The surface covered by the binder ran from a largely hydrophobic stretch of helix, past an exposed tryptophan and a loop of serines and glycines, to a cluster of acidic side chains. It belonged to a Streptomyces SMI1/KNR4 family protein, and the binder was an 89-residue helical minibinder. Every structure and binding effect described here came from computational prediction, not from measurement.

Target sequence: MADPTRSAWFNRMTATGLTVSGDPAPVGVPSVIEAMQSVANWEVQPVAEVPLSHPEALQEVDRQWYTQATHNGLFGEGNSFLLSISGSGSSAFGWVVVKWVPGAELAPRLARAEEGLDFVAMSMDGRVVCAVTEEEYEYWIVVQHLR

Starting binder: MSERARLDALARPLLRAAVSRVEEAFERVSEDDRMDVYREMQKAFRRYRGRVEQHIDDYLDGEIPSVPELLARLQEEAEEFERAVEAAV

A model of the two together, with the target as the first chain:
């Protein structure tokens, strides 16, 4: 019997505009918690900042995040990567395999949900973490190289 | 060393301690709540870090008139951070 909570979680992932793969996450990559810890370190410096007051802040967050993700090798074959978004189900399901689609509006669509826009992404080989966080006065785009 | 560099060096141990505090609190969290609680504690940390940096900027800009007043503001922020972490757990 399909778990209704799992179906709802995957529907929320699809609503981000990304293609959701049914493939299982790779074995042996860092966990979502480990990735979150890597981008929350006290010495973390963002690779890009977008003020909350920017007129089109969320569109700019998407642009900056995508640029940084591309430059740092987040995307694998078919623009695939691992994603964890805020909300119920994140603890239970961990990484979800997704594909970036041109014209996706990840940050704007997440920001409209009550669960919030914070997310963490990881490359399929576990070597790169890219994240967006809402700070006190701005959004941060953070990249960490693991391994 | 500039006054900005001195104040940044003063803030560094505070922020390091805050991260350690989050990690210590996280160890007490049940597996079922882990992601949500961790996210709440990280929001508290980000607010704290932003406020610390803002108070330092305010001191350097003359809006906070003295080091003792700056330190009092930082202490208030640390207490608020502690309350937010405890509320998340």
């Amino acid at each position: 019997m399909a778990d209704p909570t799992r179906s709802a979680w995957f529907n929320r992932m699809t609503a981000t505009g990304l293609t959701v793969s049914g493939d299982p996450a790779p074995v042996g990559v860092p966990s979502v918690i480990e990735a979150m810890q890597s981008v929350a370190n006290w010495e973390v410096q963002p690779v890009a900042e977008v003020p909350l007051s920017h007129p089109e802040a969320l569109q700019e967050v998407d642009r900056q995040w995508y640029t940084q993700a591309t430059h740092n090798g987040l995307f694998g074959e078919g623009n695939s990567f691992l994603l964890s978004i805020s909300g119920s189900g994140s603890s239970a399901f961990g990484w979800v395999v997704v594909k970036w689609v041109p014209g996706a509006e990840l940050a704007p669509r997440l920001a409209r949900a009550e669960e919030g826009l914070d997310f963490v992404a990881m490359s399929m080989d576990g070597r790169v973490v890219c994240a967006v966080t809402e700070e006190e006065y701005e959004y941060w785009i953070v990249v960490q190289h693991l391994r | 060393m500039s006054e900005r560099a001195r104040l940044d060096a003063l803030a560094r141990p505070l922020l390091r301690a805050a991260v350690s505090r989050v990690e210590e609190a996280f160890e007490r969290v049940s597996e079922d709540d882990r992601m949500d609680v961790y996210r709440e504690m990280q929001k508290a940390f980000r607010r704290y870090r932003g406020r610390v940096e803002q108070h330092i900027d305010d001191y350097l800009d003359g809006e906070i008139p003295s080091v003792p007043e700056l330190l009092a503001r930082l202490q208030e922020e640390a207490e608020e951070f502690e309350r937010a972490v405890e509320a998340a757990v």

At the start, the binder's second helix made most of the contacts, while its first helix reached the target's Ile33, Gln37 and Trp42. Each step altered the incumbent, the best design so far, and was compared with it.

The first step combined R16Y and Y38R and was predicted to be severely damaging. The binder's Arg16 had rested on the target's Trp42, and its Tyr38 on the target's Met36 and Gln37, but the variant could not be placed reliably. A charge beside methionine may have been costly, though neither swap was isolated.

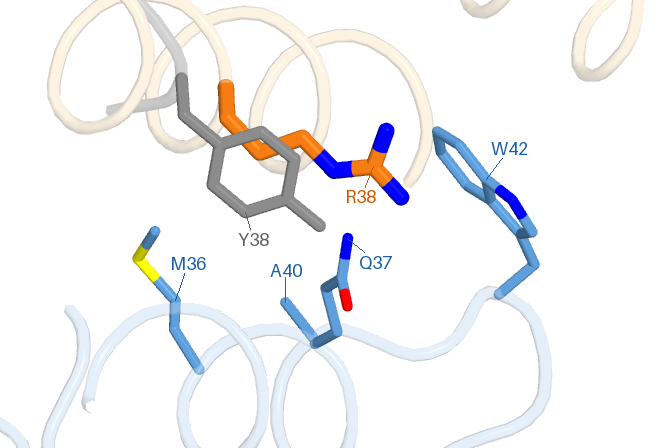
Y38R near the target's Met36, Gln37, Ala40 and Trp42, with the old side chain gray, the new one orange and target residues blue. Dashes in these pictures mark polar contacts in a single prediction; the text follows the consensus of the predictions, so the two can differ.

With G50R, in the second helix, the design was expected to be a stronger binder. Glycine had only grazed the target's Glu136 and Tyr137, whereas arginine lay against Tyr137 and formed a salt bridge with Glu138. Its long, positively charged side chain probably suited this aromatic and acidic edge. Although some first-helix contacts were lost, this became the incumbent.

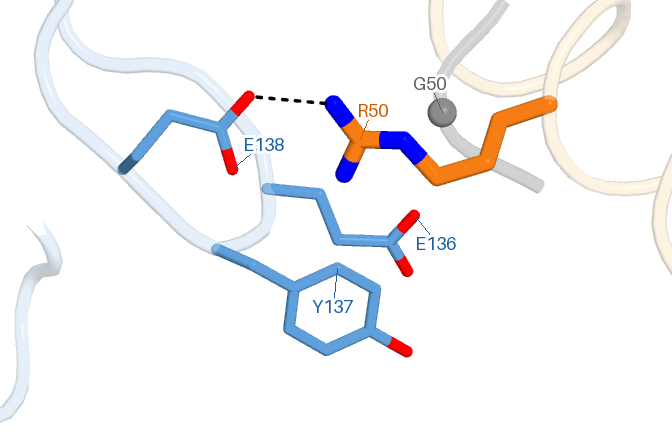
G50R beside the target's Glu136, Tyr137 and Glu138.

D36Q together with R50L greatly underperformed in silico, leaving no dependable binding arrangement. The binder's Asp36 had hydrogen-bonded to the backbone of the target's Gly87, and leucine could not reproduce Arg50's salt bridge. Either swap could have been responsible.

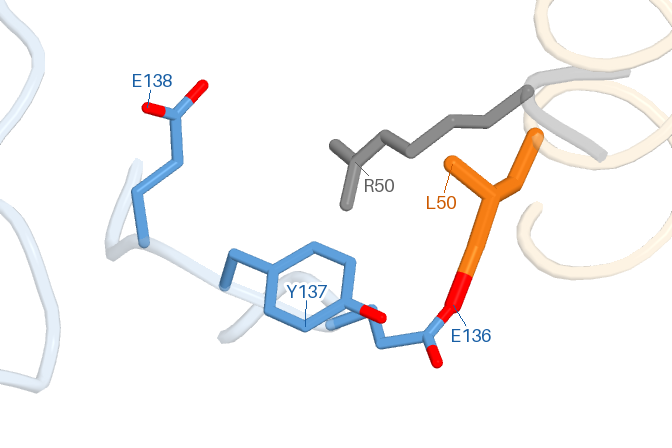
R50L beside the target's Glu136, Tyr137 and Glu138.

V19Q, in the first helix, was predicted to be tolerated, with essentially no change. Glutamine leaned on the target's Trp42 as valine had, suggesting that this contact did not require a strictly hydrophobic side chain. The incumbent kept valine.

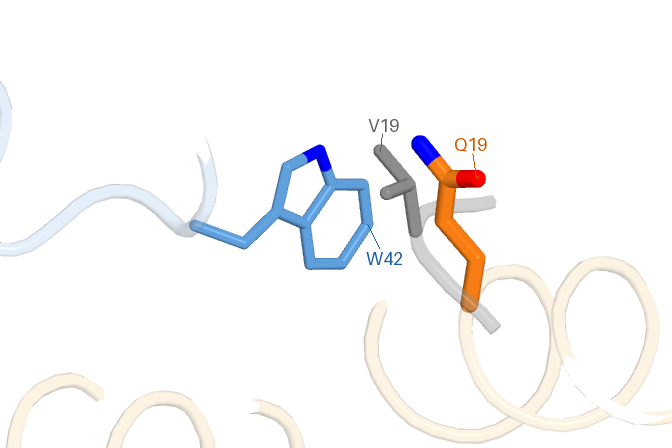
V19Q next to the target's Trp42.

The charge reversal R34E also made no real difference in silico and was not adopted. Arginine had brushed the target's Ile33 and Ser91, and glutamate settled against Ile33. Neither partner was charged, which may explain the indifference.

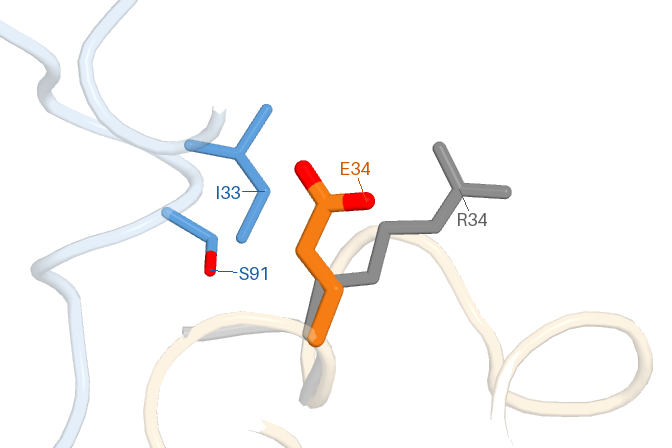
R34E near the target's Ile33 and Ser91.

R46W was expected to give a far weaker binder. Arg46 had formed a salt bridge with the target's Glu135, touched Trp140 and hydrogen-bonded to the backbone of Ala40. With tryptophan, no trustworthy complex emerged, presumably because a rigid, neutral ring could not replace that flexible, charged link.

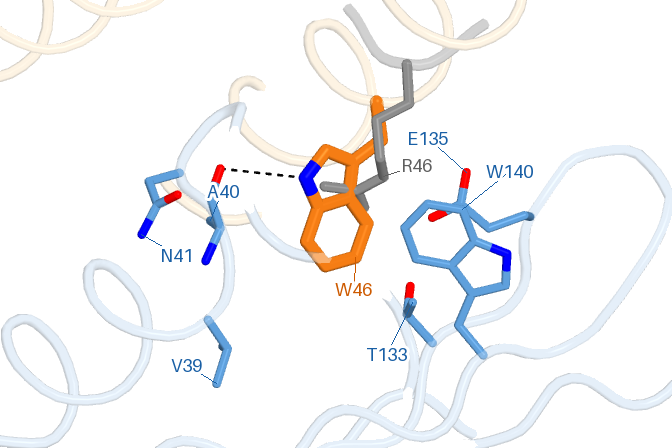
R46W among the target's Ala40, Glu135, Trp140 and neighboring residues.

On its own, D36G was predicted to be damaging. The hydrogen bond to the backbone of the target's Gly87 disappeared, and glycine made no lasting contact. The binder's Gln42 also lost contacts with the target's Asn41 and Trp42. Aspartate thus seemed to help anchor the helix to the serine and glycine loop.

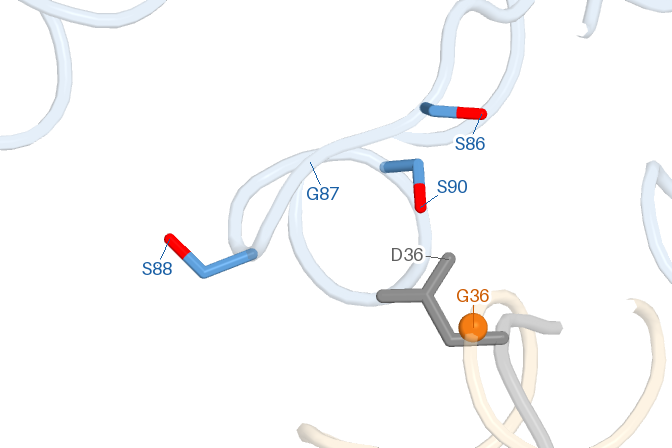
D36G facing the target's Ser86, Gly87, Ser88 and Ser90.

Next, E31D underperformed in silico. Glu31 had shared a backbone hydrogen bond with the target's Ser91, which aspartate scarcely reached, and the binder's Arg39 lost its salt bridge to the target's Asp118. Since the swap preserved the charge, a small change in how the helix sat may have been the cause.

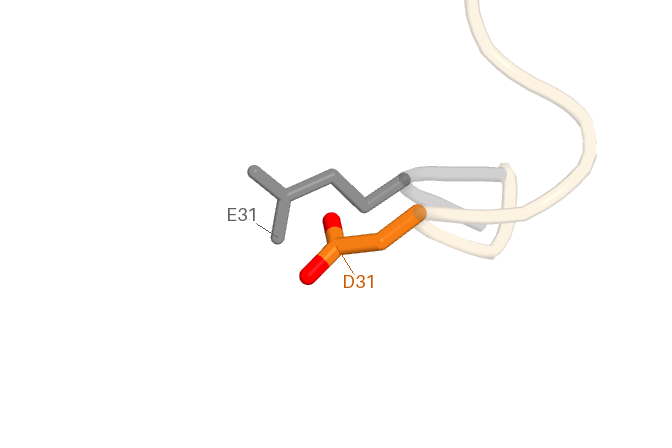
E31D, with no target residue close enough to be drawn.

R50N was expected to make a weaker binder. Asparagine kept neither the contact with the target's Tyr137 nor the salt bridge to Glu138. Polarity alone was apparently not enough without arginine's reach and charge.

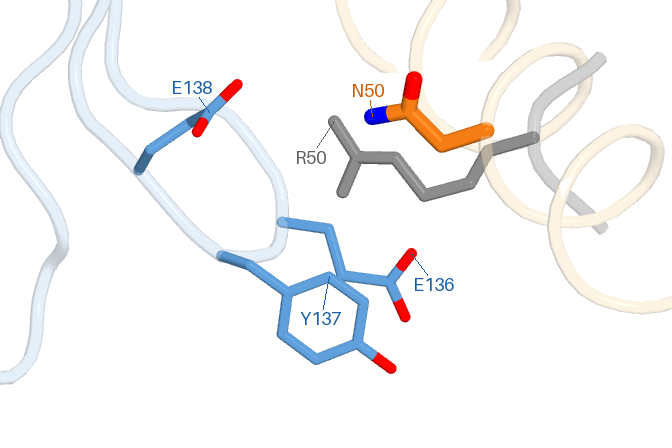
R50N beside the target's Glu136, Tyr137 and Glu138.

The pair Y38E and R46F was predicted to be highly damaging, and the model found no convincing placement. It removed both the ring lying across the target's Met36, Gln37 and Ala40 and the positive charge paired with the target's Glu135. The result echoed earlier swaps at both positions, but their shares could not be separated.

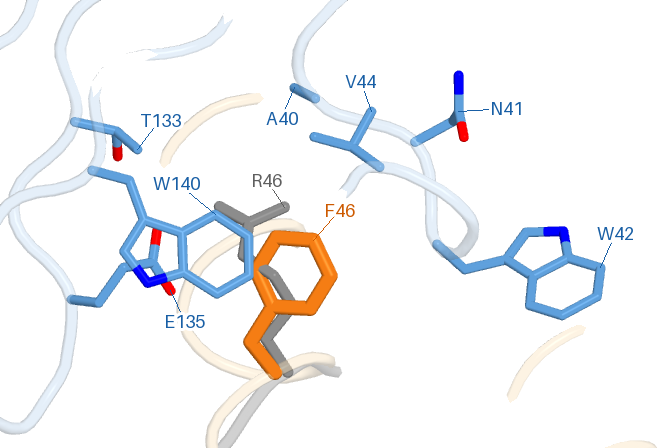
R46F, with the variant laid onto the earlier design's pose, near the target's Ala40, Glu135 and Trp140.

D32E with M35V outperformed the incumbent in silico, and both were carried forward. Glu32 made a backbone hydrogen bond with the target's Ser91, which aspartate had hardly touched. Val35 kept methionine's contacts with the target's Val32, Ile33, Met36 and Ser91, so a smaller hydrophobic side chain appeared sufficient there. Neither swap could be credited individually.

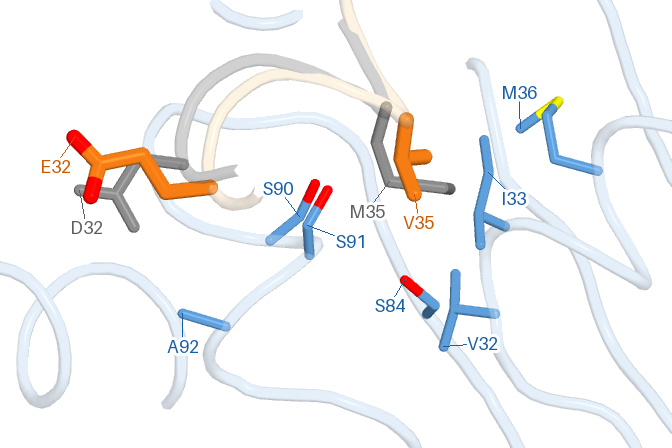
M35V and D32E near the target's Val32, Ile33, Met36 and Ser91.

For K43R, the prediction was a far weaker binder. Arginine retained lysine's salt bridge to the target's Asp118 and its hydrogen bond to the backbone of Glu134. Elsewhere, the binder's Tyr38 left the target's Ala40 and its Arg39 left the target's Asp118, while other contacts formed. These changes did not clearly explain so large a drop.

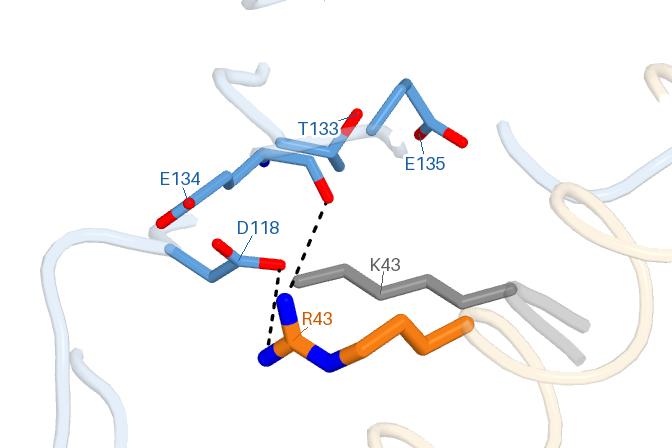
K43R beside the target's Asp118, Thr133, Glu134 and Glu135.

Combining V22D and K43Y was predicted to be severely damaging, with no reliable complex. Val22, in the first helix, had touched the target's Trp42, and Lys43 had paired with the target's Asp118. Adding a charge beside the ring and removing one from the acidic cluster were both plausible causes.

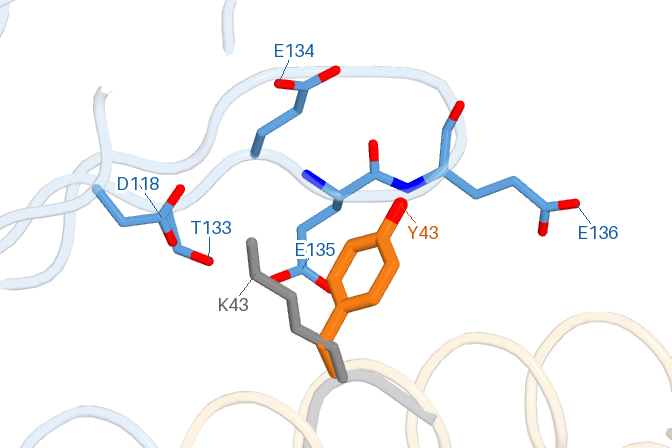
K43Y, with the variant laid onto the earlier design's pose, near the target's Asp118, Glu134 and Glu135.

R50P underperformed by a wide margin in silico. Proline touched the target's Glu136 in place of Tyr137 and Glu138, and the binder shifted on the surface. Besides lacking a charge, proline cannot donate a backbone hydrogen bond, so it may have distorted the helix.

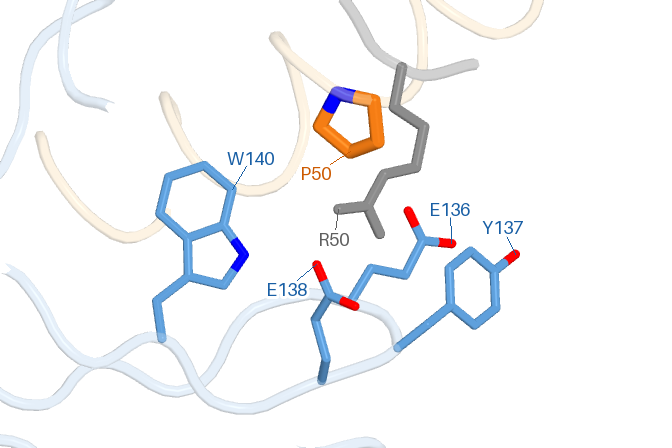
R50P near the target's Glu136, Tyr137, Glu138 and Trp140.

With Y38L, the design was expected to be a weaker binder. Tyrosine had spanned the target's Ile33, Met36, Gln37 and Ala40, but leucine reached only Ile33 and Met36. The breadth of the ring therefore seemed to matter as well as its hydrophobicity.

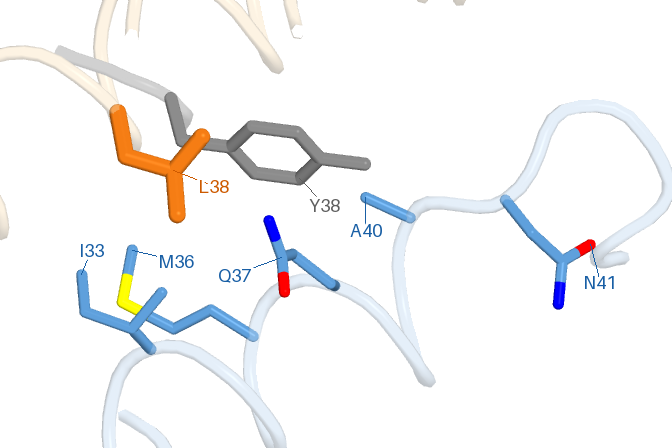
Y38L against the target's Ile33, Met36, Gln37, Ala40 and Asn41.

K43I was predicted to be very damaging. Isoleucine lost lysine's bonds to the target's Asp118 and Glu134 and found no steady partner, and the binder moved. A short hydrocarbon branch probably had little to offer this acidic site.

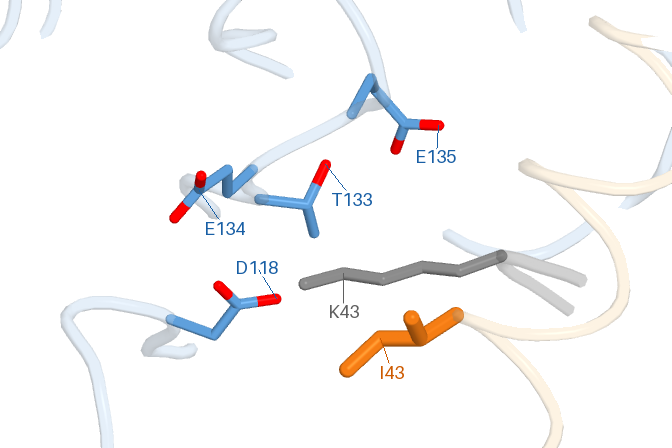
K43I beside the target's Asp118, Thr133, Glu134 and Glu135.

The step pairing E32D with Q42L heavily underperformed in silico. The restored aspartate gave up the backbone hydrogen bond to the target's Ser91. Leucine touched only the target's Ala40, where glutamine had also reached Asn41 and Trp42. Both losses may have contributed.

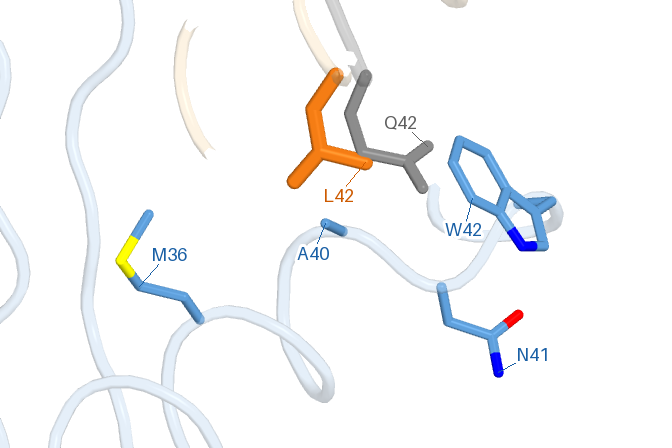
Q42L near the target's Met36, Ala40, Asn41 and Trp42.

Q42M was predicted to be advantageous and became the incumbent. Methionine kept glutamine's contacts with the target's Ala40, Asn41 and Trp42. It is similarly long and unbranched near the backbone, but less polar, which may have suited the alanine and the tryptophan ring. The binder's Arg39 lost its salt bridge to the target's Asp118, suggesting that this bond was dispensable.

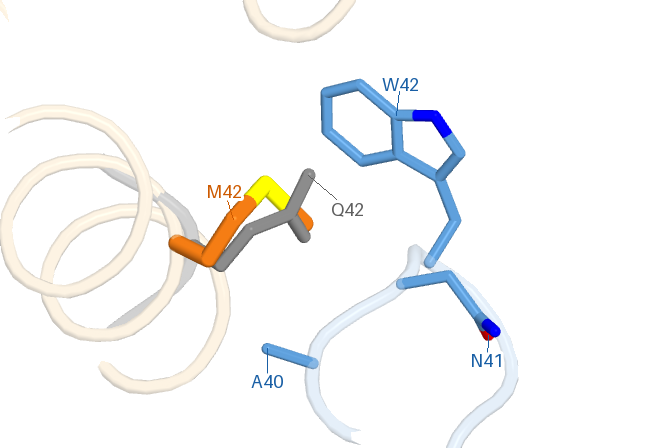
Q42M against the target's Ala40, Asn41 and Trp42.

That design was the best overall. Carrying D32E, M35V, Q42M and G50R, it had a confidently modelled interface and was expected to be a far stronger binder than the starting design.

Final binder: MSERARLDALARPLLRAAVSRVEEAFERVSEEDRVDVYREMMKAFRRYRRRVEQHIDDYLDGEIPSVPELLARLQEEAEEFERAVEAAV

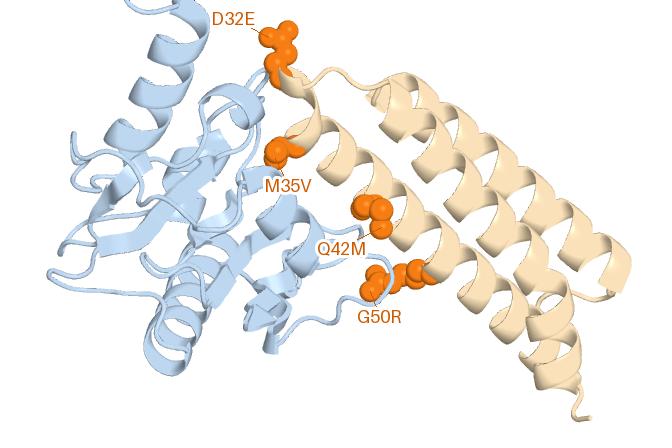
The whole final complex, with the target pale blue, the binder pale orange and the side chains that differ from the start as orange spheres.

For this target, the predictions favored a helix that offered nonpolar side chains to the hydrophobic patch and positive charges to the acidic cluster. On the binder, that meant a hydrophobic residue at 35 against the target's Val32 and Ile33, a broad tyrosine at 38 across the target's Met36 to Ala40, and methionine at 42 reaching the target's Trp42. At the acidic cluster, they favored lysine specifically at 43 for the target's Asp118, arginine at 46 for its Glu135, and arginine at 50, which in the final model still lay against the target's Tyr137 without the Glu138 salt bridge. Near the target's Gly87 and Ser91, they favored the binder's Asp36 and Glu31, and possibly Glu32. Binder positions 19 and 34 each accepted a swap. The predictions argued against shortening the side chains at 31, 36 and 38, removing the positive charge at 43, 46 or 50, putting proline at 50, and assuming that a like-charged swap would be harmless.